# Tuning a nanobody against ribosomal protein uL22

The starting design was a 117-residue nanobody modelled against uL22, a protein of the large bacterial ribosomal subunit. It sat on a target helix and the loops nearby, holding on mainly through its second and third binding loops, CDR2 and CDR3.

Target sequence: MGAQGSGLRASLRRVHLSPQKARLVLNMVRGRQIEDAQQILQHSTKKGARLVLKLLNSAIANARERNVRGSGEIDIDRLWVTGAWADMGRPLKRYMPRAQGRASPIRKRFSHLTLVLSEK

Starting nanobody: EVQLVESGGGLVQPGGSLRLSCVGSGRTSSIRSTGWYRQAPGQEPEFLARILFLDYTLYADSVKGRFTISRDLAKSTVYLQMDYLKPEDTAVYYCNARIGLSGPEAWGQGTQVTVSS

Predicted structure:
Amino acid sequence: MGAQGSGLRASLRRVHLSPQKARLVLNMVRGRQIEDAQQILQHSTKKGARLVLKLLNSAIANARERNVRGSGEIDIDRLWVTGAWADMGRPLKRYMPRAQGRASPIRKRFSHLTLVLSEK
Amino acid sequence: EVQLVESGGGLVQPGGSLRLSCVGSGRTSSIRSTGWYRQAPGQEPEFLARILFLDYTLYADSVKGRFTISRDLAKSTVYLQMDYLKPEDTAVYYCNARIGLSGPEAWGQGTQVTVSS
């Protein structure tokens, strides 16, 4: 007797935030009810908290859209963050001119972020 | 509906302590979280602390380590213990209850805290 929530998800690609920093923020909300997650993110000073809050609100909007288009079966007030992860994006190489005789690459890291909401 | 009443404010010397109380009445079982804010004249309200489901707590950086939020569910009361008070902590302190995404917020009328040097 398992409750299988059809995952309501949102993703944000190519976020200019390292996977490690993104995971610090995502760990704060994994396993939380969506309102608690909103409060945690809204009041956090961690880098990336506002991006993750925007992503959370997008996932909530996706849930509301499914209610409007479907039978209205999703109880928004019972949604929990059941998935939250960051995938590493391929580093973007950049060259910075340097003094006499060399150029060196500058690597910028980014992430693909995903949130999954499910009813419990 | 939920109604909130703050108490425990007053005048205190720098370095002193106060404990504020936020007593809820009405449908208090519907409260999702309760928090504290303060507002000094001419300034925007400032978030201080919030207590969430299962006593998870949040604090603003400006008060972390000095202020402690707690609650007594049997008394429908949330407390803010304020230690090492400074003149810049002078403000009207408000409590706020959230009932979820689809419910309203409730605010108390506030209690004055004055830290004089």

Residues are numbered sequentially along each chain, without an antibody numbering scheme. In CDR2, Arg50, Leu52, Tyr56 and Leu58 covered a patch formed by target Arg32, Asp36, Gln39 and Ile40. In CDR3, Arg98, Leu101 and Ser102 reached target Ile34, Glu35, Gln39, Ile76 and Asp77. Framework residue Phe47 rested against target His43.

All structures and binding effects here were computed rather than measured, and could be mistaken. Each mutant carried one swap and was compared with the reference, the best design up to that point.

## 1. p.Gly100His

Gly100 in CDR3 only grazed target Glu35. It was changed to histidine, and the predicted outcome for binding was a decline. The mutant could not be placed reliably on the target, so no contacts explained the loss, though the loop may have needed glycine's flexibility.

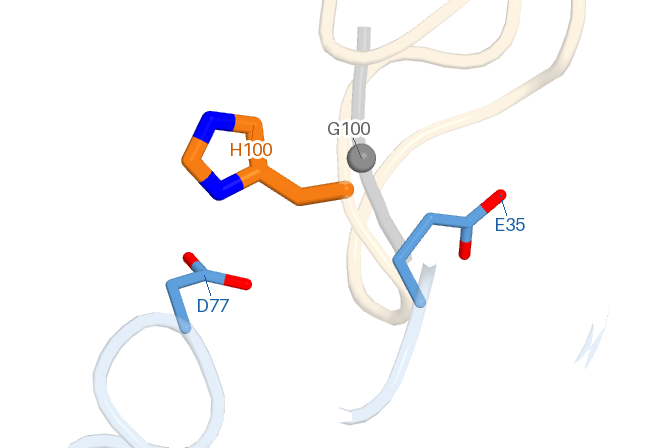
The p.Gly100His swap near target Glu35 and Asp77, with the old residue in gray, the new one in orange and target residues in blue. Only one of the repeated predictions is pictured each time, with dashes for its possible hydrogen bonds; some don't hold up in repeat predictions, and the text doesn't count them.

## 2. p.Leu58Tyr

Leu58 in CDR2 lay against target Gln39 and Ile40. Tyrosine took its place, and modelled affinity fell sharply. No trustworthy pose emerged, perhaps because the ring was too bulky for the space leucine filled.

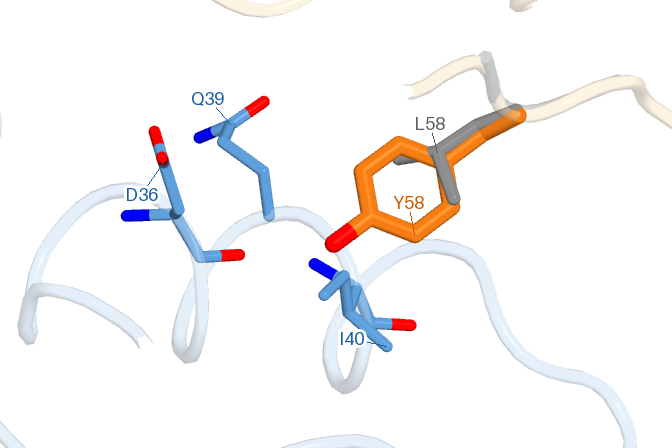
The p.Leu58Tyr swap, laid onto the reference pose beside target Asp36, Gln39 and Ile40.

## 3. p.Arg98Leu

Arg98 in CDR3 touched target Glu35 and Gln39 and formed a salt bridge with the glutamate. With leucine installed, the nanobody was predicted to be a better binder, and it became the reference.

Leucine kept both packing contacts, while binder Arg32 in CDR1 gained one with target Asp77. Exposed salt bridges often contribute little because both charges must shed water, so a compact, greasy side chain may have covered this surface more cheaply.

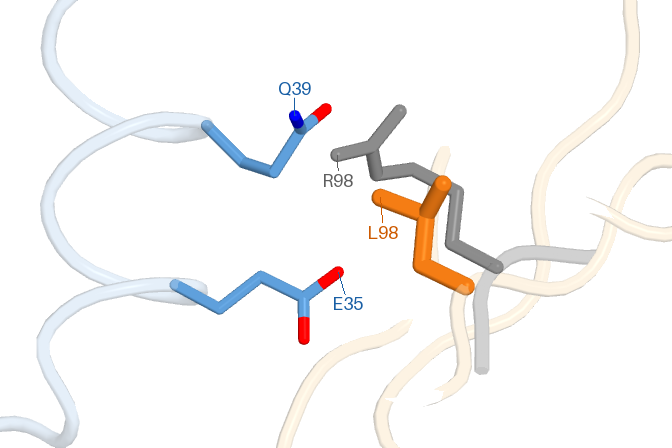
The p.Arg98Leu swap with target Glu35 and Gln39.

## 4. p.Ser102Lys

Ser102 in CDR3 held target Asp77 through backbone and side-chain hydrogen bonds. The change to lysine brought a steep decline in predicted binding, and the pose became uncertain. A positive charge might seem a natural partner for aspartate, but lysine was probably too long to reproduce serine's close geometry.

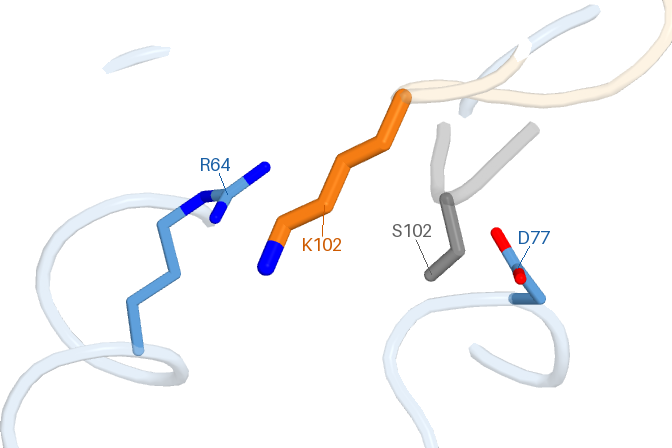
The p.Ser102Lys swap with target Arg64 and Asp77.

## 5. p.Leu52Pro

Leu52 in CDR2 nestled against target Asp36, Gln39 and Ile40. Proline replaced it, and computed affinity plunged. No dependable complex resulted. Proline has a shorter reach and restricts the backbone, so both packing and loop shape could have suffered.

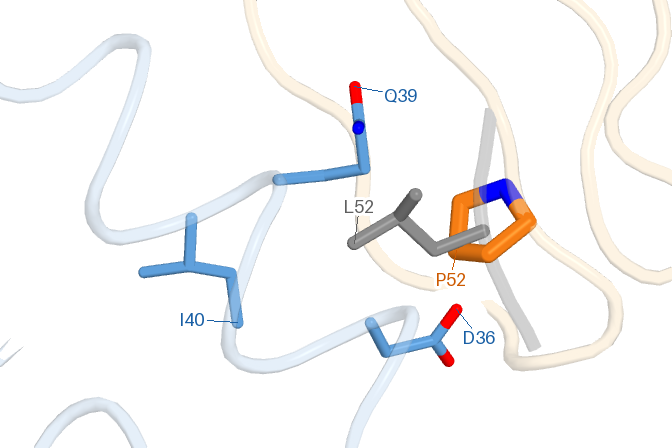
The p.Leu52Pro swap, laid onto the reference pose beside target Asp36, Gln39 and Ile40.

## 6. p.Leu101Met

In the reference, binder Leu101 touched target Ile34, Ile60 and Ile76, with a backbone hydrogen bond to Asp77. With methionine there, the nanobody was expected to bind more tightly, and the swap was carried forward alongside p.Arg98Leu.

Methionine kept target Ile34, Ile76 and the backbone bond, gave up Ile60, and added Glu35 and Gln38. Its flexible, unbranched chain may have followed the helix surface better. Elsewhere, binder Arg32 lost its contact with target Asp77, as did binder Leu52 with target Gln39.

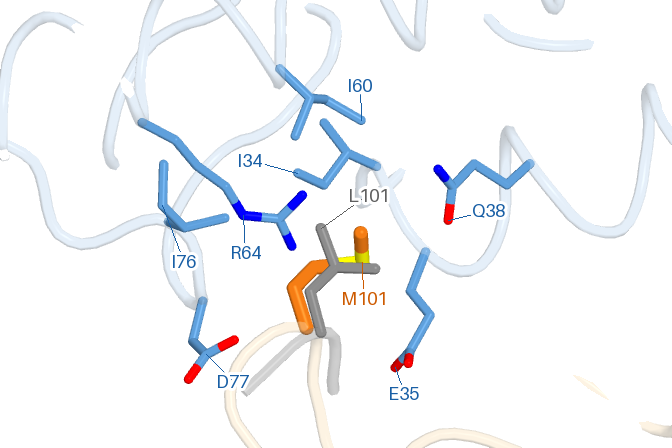
The p.Leu101Met swap among target Ile34, Glu35, Gln38, Ile60, Ile76 and Asp77.

## 7. p.Leu98Asn

Binder Leu98 rested on target Glu35 and Gln39. It was changed to asparagine, and the result was a large decline in modelled binding.

Asparagine hydrogen-bonded to Glu35 but lost leucine's packing, and binder Ser102 lost a hydrogen bond to target Asp77. New contacts from binder Arg32 and Leu52 did not compensate. Together with the arginine result, this suggested that nonpolar coverage mattered more here than polar pairing.

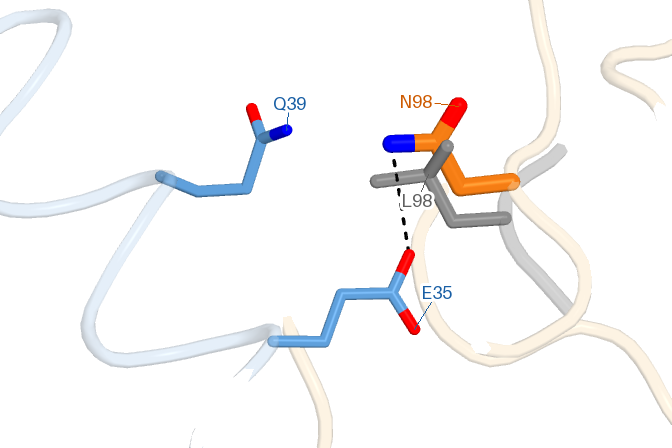
The p.Leu98Asn swap with target Glu35 and Gln39.

## 8. p.Glu105Asp

Glu105 in CDR3 made no consistent contact with the target. It was shortened to aspartate, and predicted affinity held about steady, leaving the reference unchanged. Aspartate found no lasting partner either, which probably explained why this charge-preserving swap mattered so little.

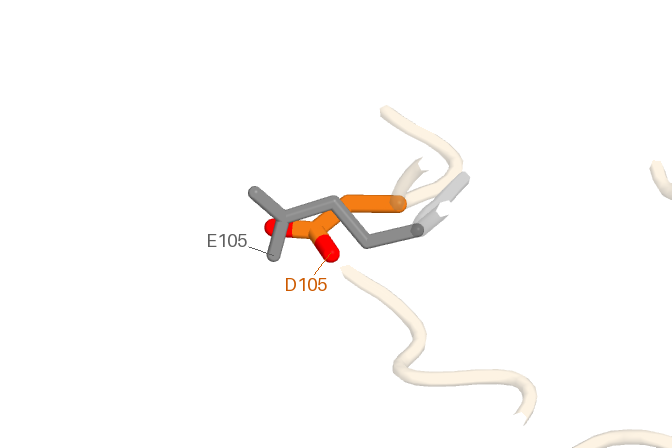
The p.Glu105Asp swap, with no target residue close enough to draw.

## 9. p.Tyr56Glu

Tyr56 in CDR2 leaned on target Arg32 and Ile40. With glutamate installed, the nanobody was modelled as a weaker binder. Glutamate formed a salt bridge with target Arg32, but this apparently could not repay the loss of the ring's packing against both residues.

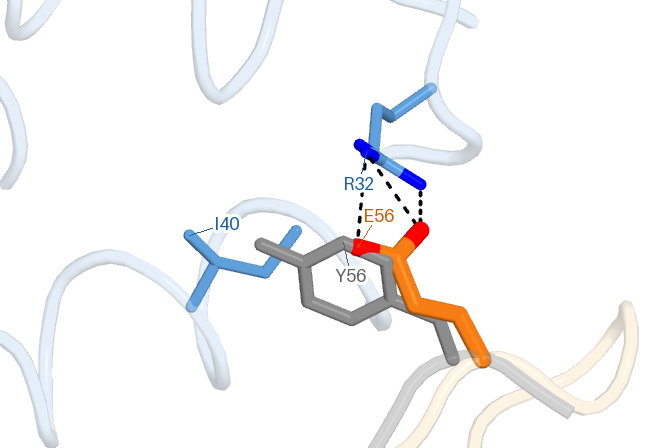
The p.Tyr56Glu swap with target Arg32 and Ile40.

## 10. p.Leu52Ala

Binder Leu52 now contacted target Asp36 and Ile40. Trimming it to alanine produced a severe decline in predicted binding, with no convincing pose. Alanine is easy on the backbone, so the missing hydrophobic bulk was the likelier cause.

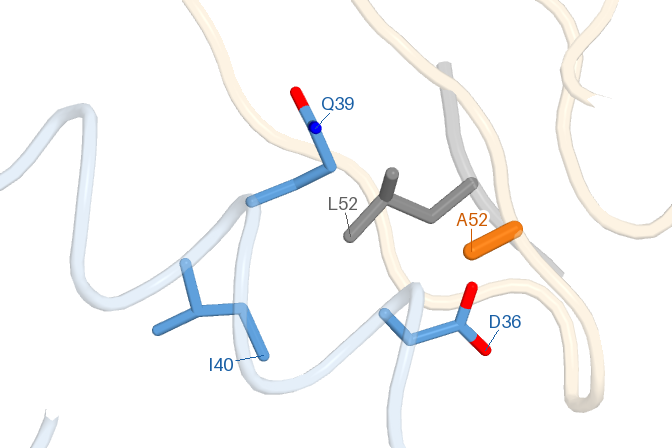
The p.Leu52Ala swap with target Asp36, Gln39 and Ile40.

## 11. p.Arg50Tyr

Arg50 in CDR2 lay along target Gln39 and hydrogen-bonded to it. Tyrosine went in, and expected affinity fell a long way. The mutant's position on the target was unresolved, but a rigid ring plausibly could not mimic arginine's flexible reach and hydrogen-bonding tip.

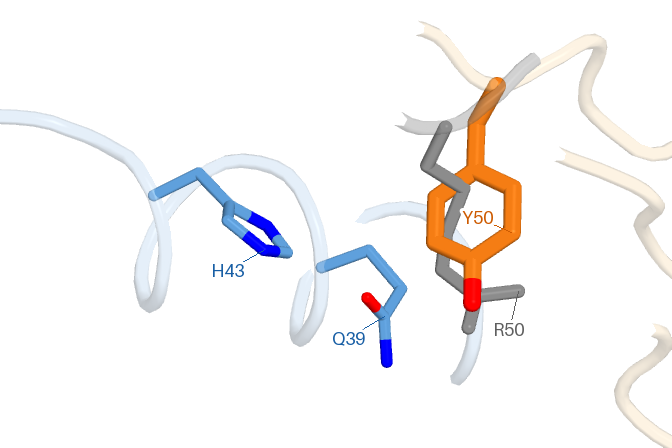
The p.Arg50Tyr swap with target Gln39 and His43.

## 12. p.Leu52Tyr

Binder Leu52, seated on target Asp36 and Ile40, was next enlarged. With tyrosine in place, the nanobody was predicted to be a far poorer binder, and it had no reliable pose. Taken with proline and alanine, this pointed to a site closely matched to leucine's size and shape.

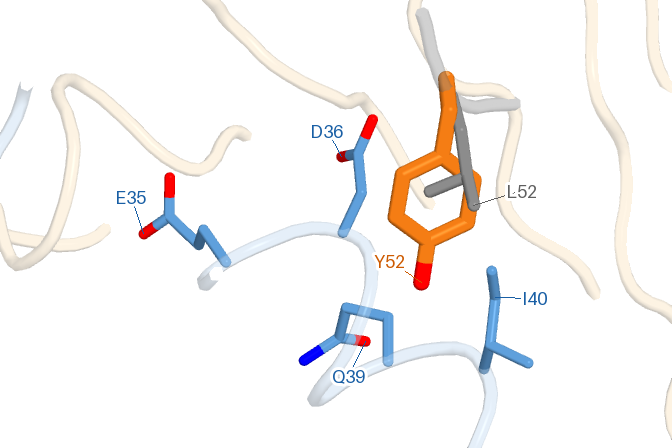
The p.Leu52Tyr swap, laid onto the reference pose beside target Glu35, Asp36, Gln39 and Ile40.

## 13. p.Ile99Arg

Ile99 in CDR3 only brushed target Glu35. It was changed to arginine, and the computed outcome for binding was an improvement. The swap joined p.Arg98Leu + p.Leu101Met in the reference.

Arginine also made only glancing contact with Glu35, so the contacts did not explain the gain. Longer-range attraction to acidic target residues such as Glu35, Asp36 and Asp77 was one possibility.

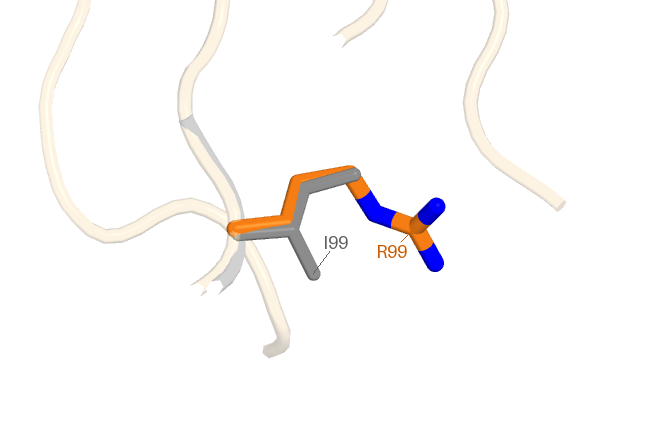
The p.Ile99Arg swap, with no target residue close enough to draw.

## 14. p.Tyr56Trp

Binder Tyr56 spanned target Arg32 and Ile40. Tryptophan replaced it, and modelled affinity dropped steeply. The larger ring still met target Arg32 but lost Ile40. Glutamate had lost that contact too, suggesting that reaching Ile40 was an important part of tyrosine's contribution.

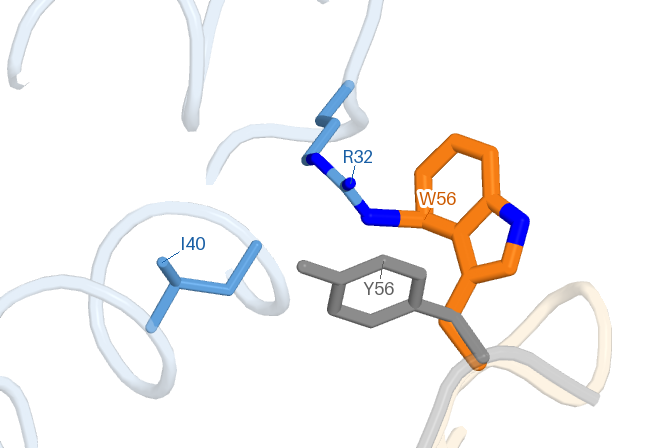
The p.Tyr56Trp swap with target Arg32 and Ile40.

## 15. p.Arg50Leu

Binder Arg50 offered target Gln39 both packing and a hydrogen bond. With leucine installed, the nanobody was expected to bind much more weakly.

Leucine kept only the packing. Binder Phe53 also lost contacts it had in the reference: a backbone hydrogen bond to target Asp36 and packing against Trp80. Binder Arg32 moved its hydrogen bond from the backbone of target Asp77 to Gln33. The bond to Gln39 may therefore have helped align the wider interface.

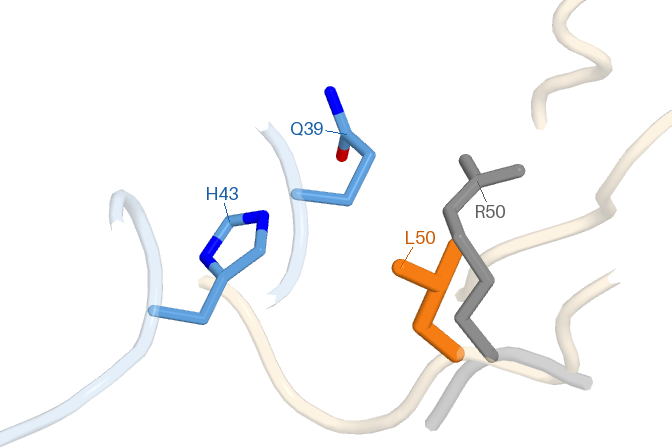
The p.Arg50Leu swap with target Gln39 and His43.

## 16. p.Gly100Ser

By now, binder Gly100 made a backbone hydrogen bond to target Glu35. The change to serine led to a large decline in predicted binding.

Serine touched target Asp77 instead. Binder Leu98 came off target Glu35 and binder Ser102 lost its backbone bond to Asp77, although binder Arg32 gained a salt bridge to Glu35 and binder Leu52 regained Gln39. Since histidine had also hurt, the loop probably relied on a shape most accessible to glycine.

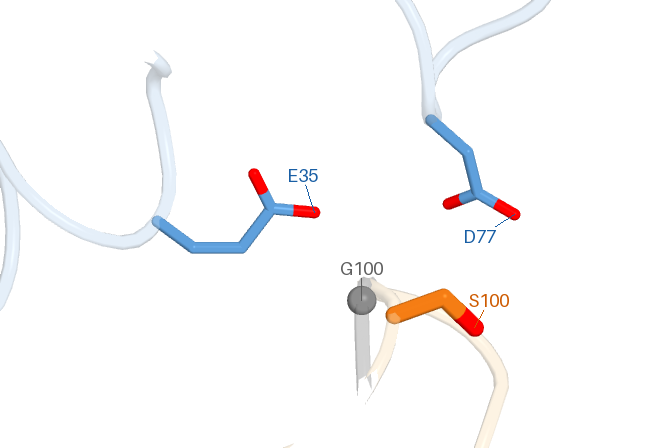
The p.Gly100Ser swap with target Glu35 and Asp77.

## 17. p.Leu58Thr

Binder Leu58 still covered target Gln39 and Ile40. Threonine was swapped in, and computed affinity fell heavily, with no well-defined pose. Shorter and more polar, threonine probably covered too little of a patch that tyrosine may have overfilled.

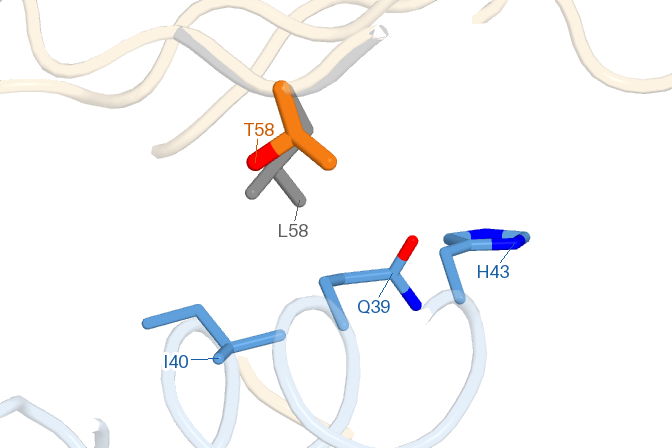
The p.Leu58Thr swap, laid onto the reference pose beside target Gln39, Ile40 and His43.

## The best design and what the target favored

The best design carried p.Arg98Leu + p.Ile99Arg + p.Leu101Met, all in CDR3. It was predicted to bind far better than the start, with a confidently modelled interface.

Final nanobody: EVQLVESGGGLVQPGGSLRLSCVGSGRTSSIRSTGWYRQAPGQEPEFLARILFLDYTLYADSVKGRFTISRDLAKSTVYLQMDYLKPEDTAVYYCNALRGMSGPEAWGQGTQVTVSS

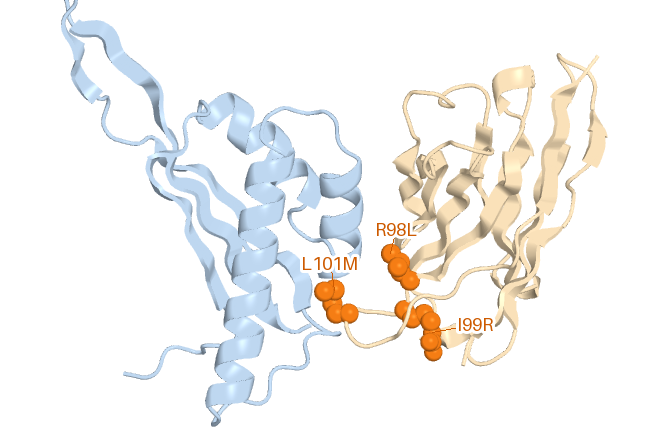
The whole final complex, with the target in pale blue, the binder in pale orange and the side chains that differ from the start as orange spheres.

The predictions favored closely fitted packing around target Ile40, supplied by leucines at binder positions 52 and 58 and tyrosine at 56, with Arg50 hydrogen-bonding to target Gln39. Binder Arg32, Phe47 and Phe53 added contacts with target Asp77, His43 and Trp80 respectively, but were never varied.

In CDR3, they favored nonpolar leucine at 98 over target Glu35 and Gln39, and flexible methionine at 101 against target Ile34 and Ile76. Glycine at 100 and a small hydrogen-bonding serine at 102 tied the loop to target Glu35 and Asp77. Arginine was preferred at 99 for unclear reasons, and either acidic residue served at 105.

The swaps to avoid, by these predictions, were those that resized the CDR2 packing residues, removed the hydrogen bonds from binder positions 50 or 102, gave position 100 a side chain, or traded good packing for a lone salt bridge or hydrogen bond.